# Mutating a minibinder against a bacterial N-acetyltransferase

The target was a bacterial N-acetyltransferase: MSELSAALARITGDSGRSSFDPNDVRGSRACFLVARDETGHALGCGALRPLAADIAEVKRMYARPEMRGVGAAILAHLETAAAGYGYQAIRLETRLVNVRAVAFYQRHGYRRIPNYGRYAGRPEAVCFEKRLSRPR

The starting binder was: MKIEQNPALAKLFFIIDDLYDKIEDQPGVFPDAGELVEEVYDFAMKFAKDEGIDEDVVRILFAVFDAYLEDIKEEIEKEKKKKKK

The two are predicted to dock like this:
Amino acid sequence: MSELSAALARITGDSGRSSFDPNDVRGSRACFLVARDETGHALGCGALRPLAADIAEVKRMYARPEMRGVGAAILAHLETAAAGYGYQAIRLETRLVNVRAVAFYQRHGYRRIPNYGRYAGRPEAVCFEKRLSRPR
Amino acid sequence: MKIEQNPALAKLFFIIDDLYDKIEDQPGVFPDAGELVEEVYDFAMKFAKDEGIDEDVVRILFAVFDAYLEDIKEEIEKEKKKKKK
């Protein structure tokens, strides 16, 4: 971990730092899910990481376009994990021109919100939020 | 279909994701992003070997990130053509 972080900092000219801290992943209420078929080939993925104390961010949602239902299954698992970690909401970003992704998140109860964080000032980005229900 | 978590894979994902975010955020700073990605790939392979992660996992992560970026590029190009009247 530290060797990879140092190499990236050298290559990019960044003398810090914290975005490569492996402890952020281990201690930070985060996960990365991979969906695989029966032969072990990846069908899709998605990640969950903290954005704030009570808000998780979903990143790098991908599902192979020829497979139906993979994205929905991954998203459902991420939402379950987020609730299990105690998050109250999930936020995410996709590109406005990615009409398939926009429709997908809207179908799953995500509502558009103002662009947040690194997406503020990026008009090509569209940000969504879904409030999580308390465990029954 | 099988959906699974892997803590070592999550560590690697986090590092690679941050690289791709930096490339996306600063496209003028990284004119040779392909070379940068190759260098990070080589270090990621070393990390995987040190952590006991199968090298095929590293290849899958980079393939998924690259496929995701290509899908986004395709959607952008389609939208440009629709606006061209």
């Amino acid at each position: 971990m530290s060797e990879l972080s140092a190499a990236l900092a050298r290559i990019t000219g960044d003398s810090g730092r914290s975005s490569f801290d492996p402890n952020d992943v281990r201690g930070s209420r985060a996960c990365f899910l991979v969906a695989r078929d029966e032969t072990g080939h990846a069908l899709g993925c998605g990640a969950l990481r903290p954005l704030a104390a009570d808000i998780a961010e979903v990143k790098r949602m991908y599902a192979r376009p020829e497979m139906r239902g993979v994205g929905a299954a991954i998203l459902a698992h991420l939402e379950t994990a987020a609730a299990g970690y105690g998050y109250q909401a999930i936020r995410l970003e996709t590109r406005l021109v990615n009409v398939r992704a926009v429709a997908f998140y809207q179908r799953h109860g995500y509502r558009r919100i103002p662009n947040y964080g690194r997406y503020a000032g990026r008009p090509e980005a569209v940000c969504f939020e879904k409030r999580l229900s308390r465990p029954r | 279909m099988k959906i699974e978590q892997n803590p070592a894979l999550a560590k690697l994902f986090f590092i690679i994701d941050d690289l791709y975010d930096k490339i996306e955020d600063q496209p003028g700073v990284f004119p040779d992003a392909g070379e940068l990605v190759e260098e990070v790939y080589d270090f990621a392979m070393k990390f995987a070997k040190d952590e006991g992660i199968d090298e095929d996992v590293v290849r899958i992560l980079f393939a998924v990130f690259d496929a995701y970026l290509e899908d986004i590029k395709e959607e952008i190009e389609k939208e440009k053509k629709k606006k061209k009247k």

Every structure and outcome here reflects how a prediction model saw the interface, and none was measured in a lab.

## The first helix and the target's basic patch

Trial 1 made the binder mutations F14Q, D56S and Y68K. F14 had rested against target R49, Y68 had grazed target R60, and D56 had no steady partner. Computed binding stayed level, so the starting design remained the parent, meaning the best design so far. Q14 only brushed R49, S56 brushed target R36 and A42, and K68 stayed marginal at R60. The aromatic contact at position 14 seemed dispensable here.

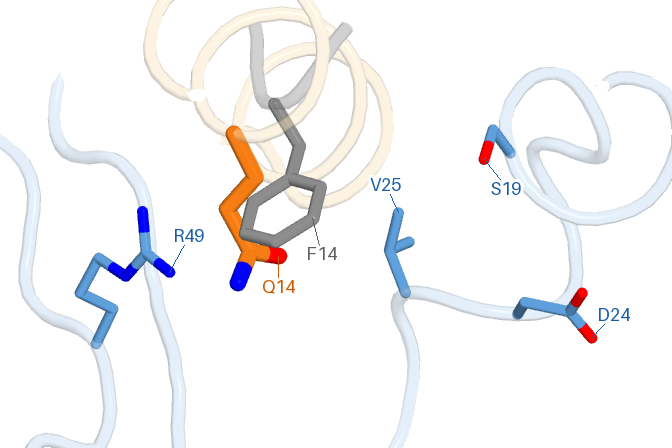
F14Q near target V25 and R49, with the old side chain gray, the new one orange and target residues blue. In every panel, a dashed line is a polar contact in that particular model; the text follows the consensus of the predictions, so the two can differ.

Trial 2 combined K11F, D25E and E39M. Only D25 had been engaged, forming salt bridges with target R118 and R122. The design tied with the parent by the score. F11 packed against target F20 and V25, and M39 against target E3, while the longer E25 lost its bridges. New packing may have offset the lost charge pairing.

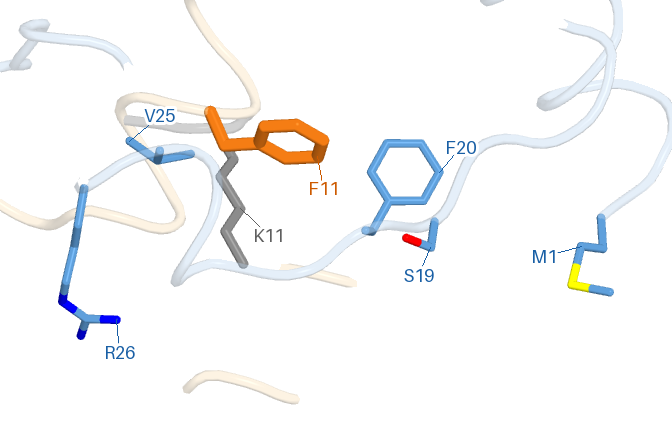
K11F with target F20 and V25.

Trial 3 tried Q5E, F14W and F47L. Q5, on the binder's strand, had lain against target C31 and L33, F14 against target R49, and F47 had no lasting contact. Computed binding hardly moved. E5 kept the same neighbors, L47 stayed uninvolved, and W14 spread across target A47, L48 and R49. The site apparently had room for a larger ring without needing one.

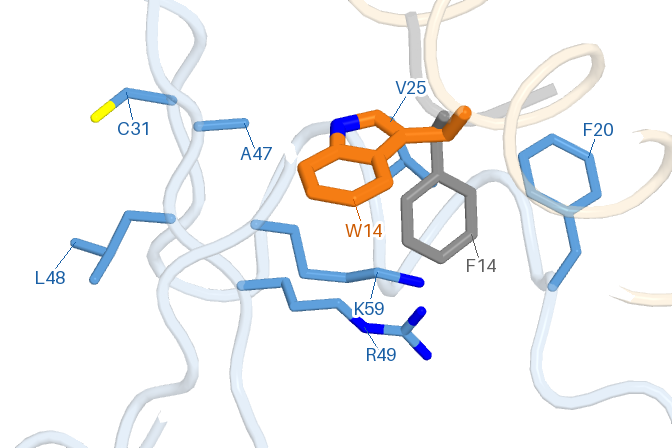
F14W with target A47, L48 and R49.

Trial 4 introduced D17Y, D25W and L61H. D17 had formed salt bridges with target R49, K59 and R60, D25 with target R118 and R122, and L61 had touched target F32. Computed binding went down, and the binder could no longer be placed reliably. Replacing acids with bulky rings at a positively charged patch was a plausible cause, though the more polar H61 could have contributed.

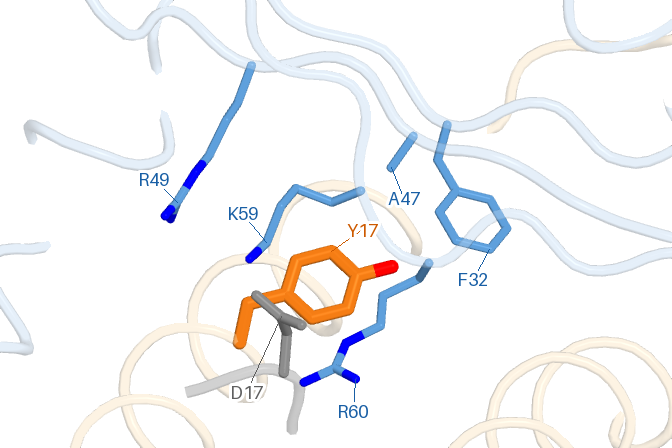
D17Y with target R49, K59 and R60.

Trial 5 brought together Q5L, A10P and F14W. Q5 had contacted target C31 and L33, A10 had skimmed target F32, and F14 had met target R49. The result was inferior by the score, with no trustworthy bound arrangement to inspect. Since F14W had been tolerated earlier, suspicion fell on proline, which cannot donate a helix's backbone hydrogen bond. Q5L could not be cleared, however.

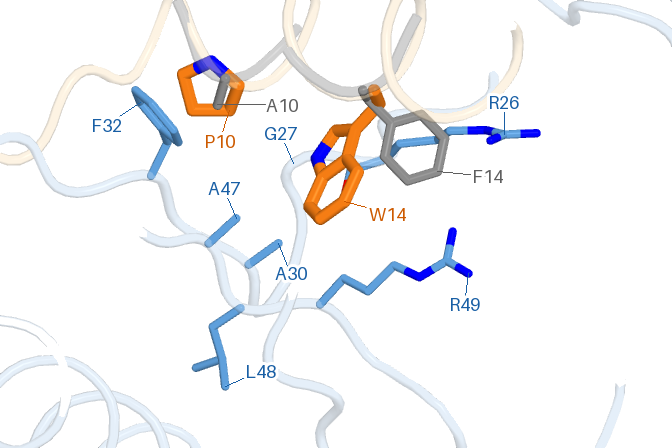
F14W and A10P with target F32, A47 and R49.

## The strand and the flanking helices

Trial 6 paired E4D with E39G. The backbone of E4 had hydrogen-bonded to that of target V34, while E39 had no regular partner. Computed binding was essentially unchanged. D4 kept the backbone bond and added a salt bridge to target R36, G39 made no contact, and binder Q5 slipped off target C31. Strand pairing uses the main chain, which probably explained the tolerance for a shorter acid.

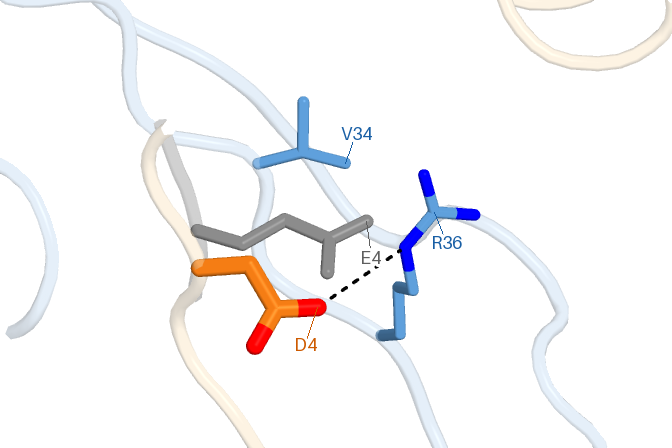
E4D with target V34 and R36.

Trial 7 tested L9F, E39L and D71P. L9 had packed against target F32, and neither acid had steadily touched the target. By the score, this was another draw. F9 still met F32, L39 grazed target I11, and P71 stayed clear. Either hydrophobic side chain seemed adequate at position 9.

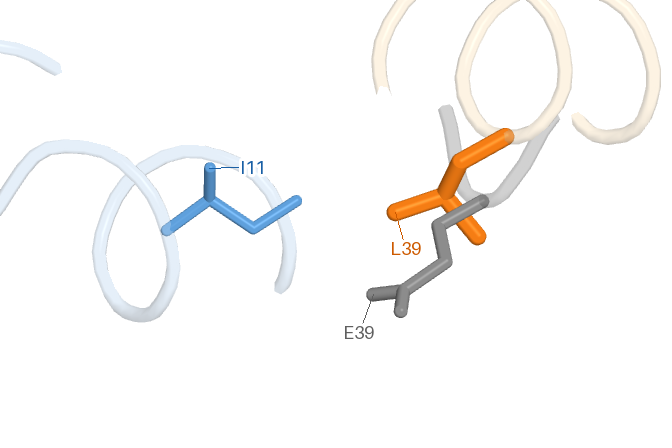
E39L with target I11.

Trial 8 made Y20E, F43L and I76Y. Y20 had lightly touched target R60, F43 had lightly touched target L4, and I76 had been unengaged. Computed binding held steady. E20 formed a salt bridge with R60, L43 settled against L4, and Y76 found no partner. Binder D21 meanwhile lost its bridges to target K59 and R60, so the added acid may simply have redistributed the charge pairing.

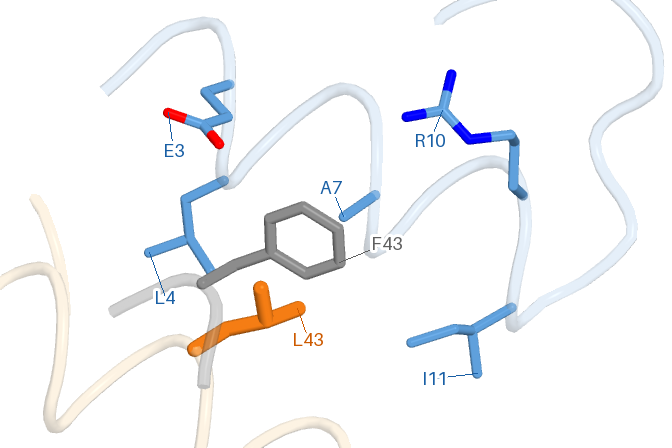
F43L with target L4, A7 and I11.

## Around target F32 and R60

Trial 9 changed neighbors in the first helix, F13Y and F14D. F13 had sat against target F32, A47 and R60, and F14 against target R49. This design was inferior by the score, and its docking was too uncertain to interpret. A hydroxyl might have been costly to bury at position 13, or aspartate might have weakened the helix and its packing. The two effects were not separated.

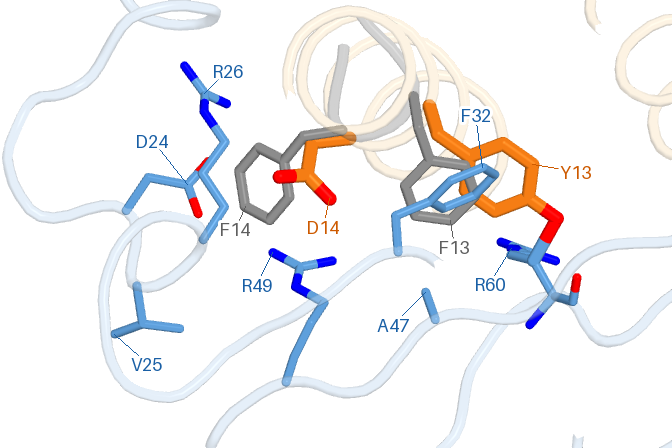
F13Y and F14D with target F32, A47, R49 and R60.

Trial 10 combined D21Y, V64A and Y68K. D21 had bridged to target K59, R60 and R118, V64 had packed against target C45 and Y62, and Y68 had grazed R60. Computed binding went up, and this design became the parent. Y21 hydrogen-bonded to K59 and lay against K59 and R118. A64 made only light contacts, and K68 sat near the like-charged R60. A ring lying along long basic side chains may have made up for the lost bridges, but no mutation was tested alone.

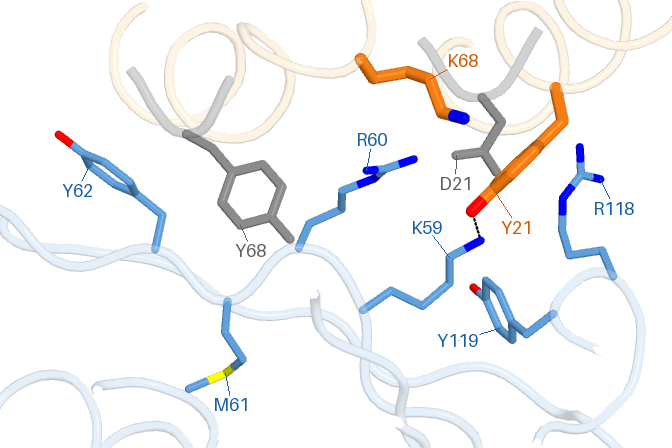
D21Y and Y68K with target K59, R60 and R118.

Trial 11 tried E39K and L61M. In the new parent, E39 had a salt bridge to target R10, and L61 had no steady contact. The design was superior by the score, and both mutations were carried forward. K39 had no partner, but M61 reached target F32, and binder N6 gained a backbone hydrogen bond to the same residue. Flexible methionine plausibly fitted the aromatic surface well, although the charge reversal could also have mattered.

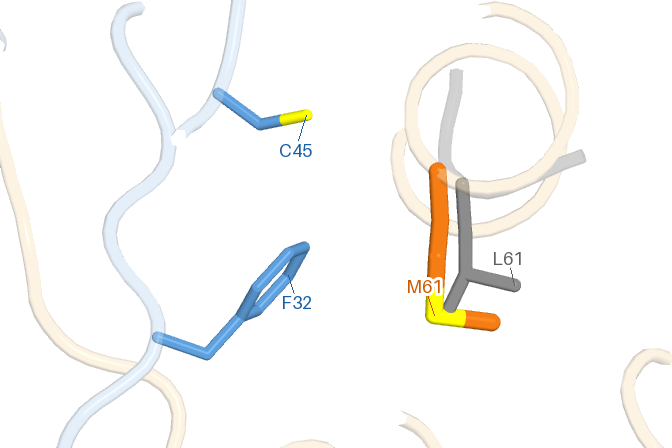
L61M with target F32 and C45.

## The third helix and the strand pairing

Trial 12 introduced L19I, K22D and D71Y. L19 had touched target L8, and K22 had bridged to target D14. D71 now lay against target R95, V97 and N98, hydrogen-bonding to the last. Computed binding went down. I19 shifted to target T12, D22 hydrogen-bonded to target S19, and Y71 kept V97 and N98 but lost R95. Binder E74 and K78 also left V97, so a disturbed helix end or the missing salt bridge could have been responsible.

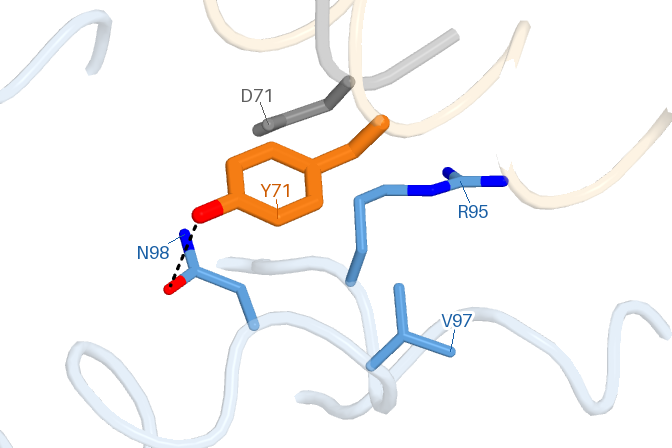
D71Y with target R95, V97 and N98.

Trial 13 made E4W, N6E and D56H. E4 and N6 had paired with the backbones of target V34 and F32, with E4 also bridging to target R36. D56 had hydrogen-bonded to the backbone of target A42 and bridged to target R64. The variant was inferior to the parent by the score. W4 and E6 preserved the backbone pairing, and W4 packed against V34 and R36, but H56 only skimmed A42. Losing the acid partners of these arginines was a likely cost.

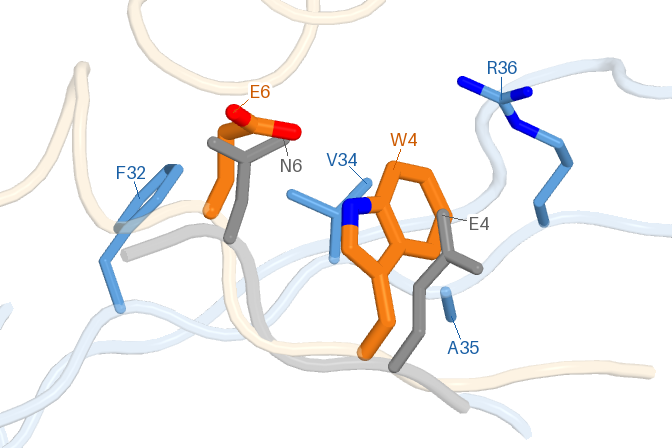
E4W and N6E with target F32, V34 and R36.

Trial 14 tested K2R, I3S and E75Q. K2 had paired with the backbone of target R36, and I3 had nestled among target L33, A35, A73, I74 and H77. E75 had bridged to target R95 and touched target V97 and E124. Computed binding went down sharply. The strand shifted register, with R2 taking over the bond to target V34 from binder E4. S3 made only glancing contacts, and Q75 none that lasted. Small, polar serine probably could not anchor the strand as isoleucine had, though the other mutations may have added to the loss.

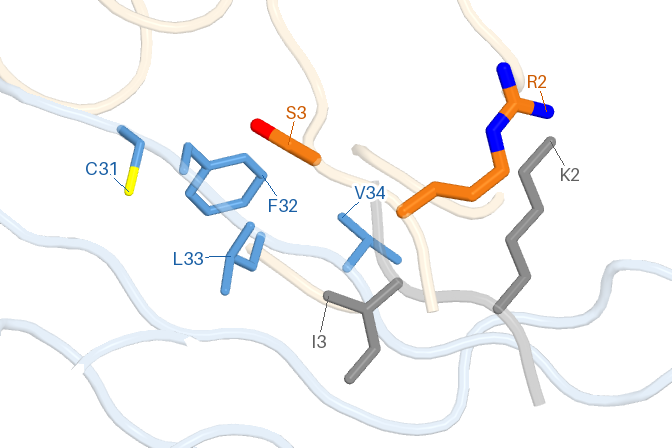
I3S and K2R with target C31, F32, L33 and V34, the old binder overlaid on the new pose.

Trial 15 combined I15L, L19Y and the reversion K68Y. I15 had touched target F20, and L19 target L8. K68 had bridged to target E93 while lying against the like-charged target R95. Computed binding stayed about the same, and the parent was kept. L15 retained F20, Y19 disengaged, and Y68 packed against and hydrogen-bonded to E93 and R95. Giving up a salt bridge while relieving repulsion may have been an even trade.

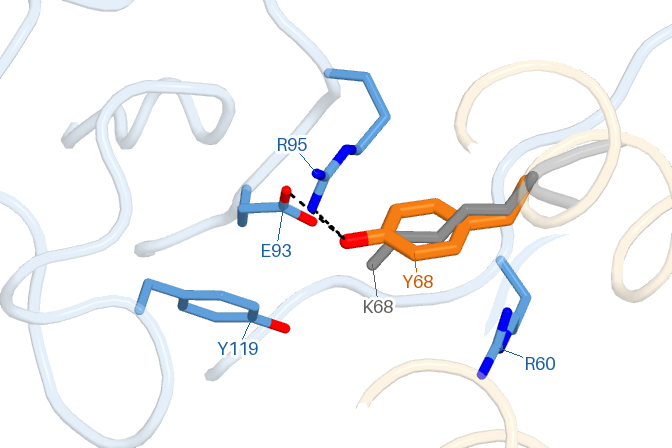
K68Y with target E93 and R95.

## Around target K59 to Y62

Trial 16 tried K2R, Q5L and A67V. K2 had bonded to the backbone of target R36, Q5 had touched target C31 and L33, and A67 had rested on target Y62. The design was far inferior by the score. R2 and L5 kept those contacts, but V67 lost Y62, and binder K68 lost target E93 and R95. Branched valine may have displaced the third helix. Still, K2R and Q5L had each appeared in an earlier losing design, so the blame remained uncertain.

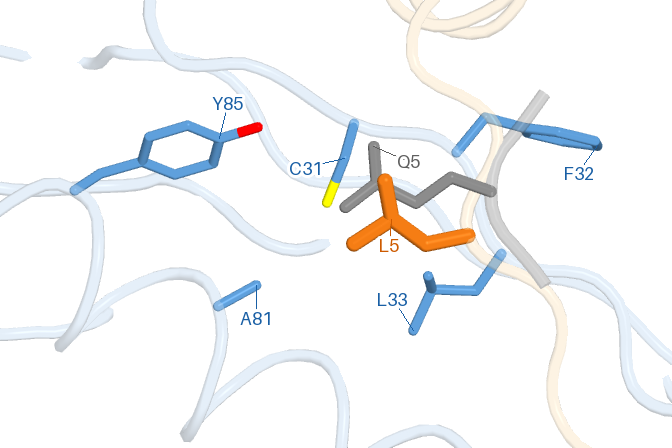
Q5L with target C31, L33 and Y85.

Trial 17 made Y21N, F43Y and K78N. In this parent, Y21 had packed against target R118, F43 against target M1 and L4, and K78 against target V97. Computed binding went up, making this the new parent. N21 hydrogen-bonded to target K59, R60 and R118, and nearby binder D25 gained a bridge to R118. Y43 met target T12, while N78 only brushed V97. A compact hydrogen-bonding side chain seemed to suit the basic cluster, though its share of the gain was not isolated.

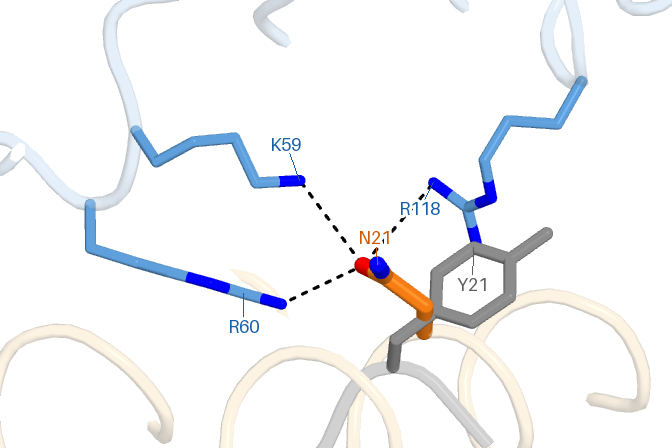
Y21N with target K59, R60 and R118.

Trial 18 paired I60V with F65E. I60 had packed against target A42, L43, G44, Y62 and R64, and F65 against target R60. Computed binding went down by a wide margin. V60 gained target C45 but lost L43 and R64. E65 formed a salt bridge with R60, while binder N21 lost its hydrogen bond there. Reduced hydrophobic packing and a crowding of acids may have outweighed the new bridge, but the contacts did not fully explain so large a drop.

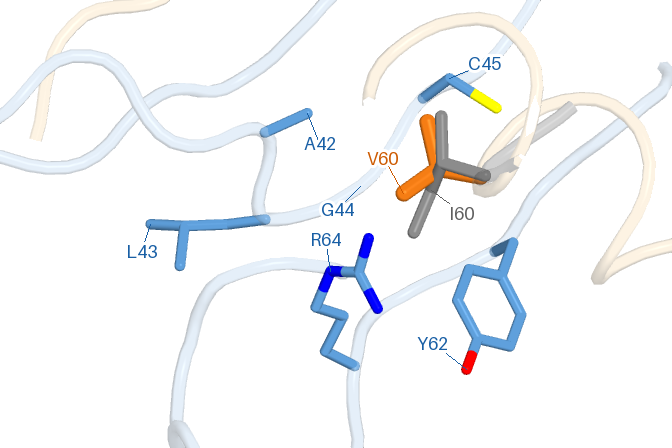
I60V with target A42, L43, Y62 and R64.

## The whole interface

The best design came from trial 17 and was far superior to the start by the score. It carried D21N, E39K, F43Y, L61M, V64A, Y68K and K78N.

Its sequence was: MKIEQNPALAKLFFIIDDLYNKIEDQPGVFPDAGELVEKVYDYAMKFAKDEGIDEDVVRIMFAAFDAKLEDIKEEIENEKKKKKK

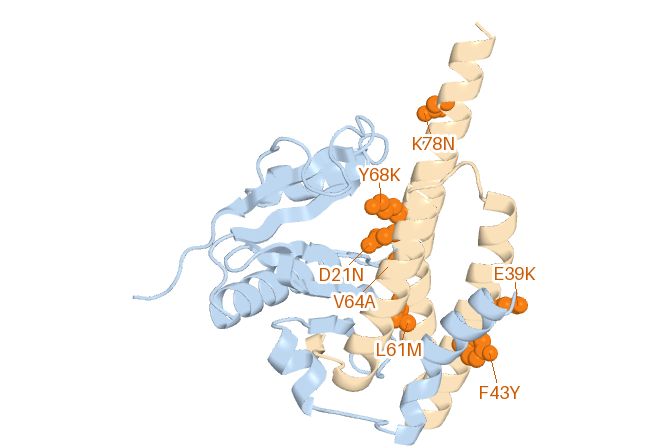
The final complex, with the target pale blue, the binder pale orange and side chains that differ from the start as orange spheres.

The predictions favored a binder strand paired with the backbone of target F32, V34 and R36, anchored by a hydrophobic residue such as binder I3. They also favored nonpolar side chains around target F32, supplied by binder L9, F13 and M61. The target's basic patch was best met by acids at binder positions 17 and 25 and a neutral hydrogen-bonding residue at 21. Along the binder's third helix, the preferred design had acids at 56, 71 and 75, substantial hydrophobic side chains at 60 and 65, and alanines at 64 and 67 against target Y62. Binder positions 9 and 68 accepted alternatives.

Because mutations came in groups, the warnings remained inferences. The predictions argued against a small polar residue at binder position 3, proline at 10, bulky rings replacing the acids at 17 and 25, removal of the acids at 4 and 56, extra bulk at 67, and trading hydrophobic packing at 60 and 65 for another salt bridge.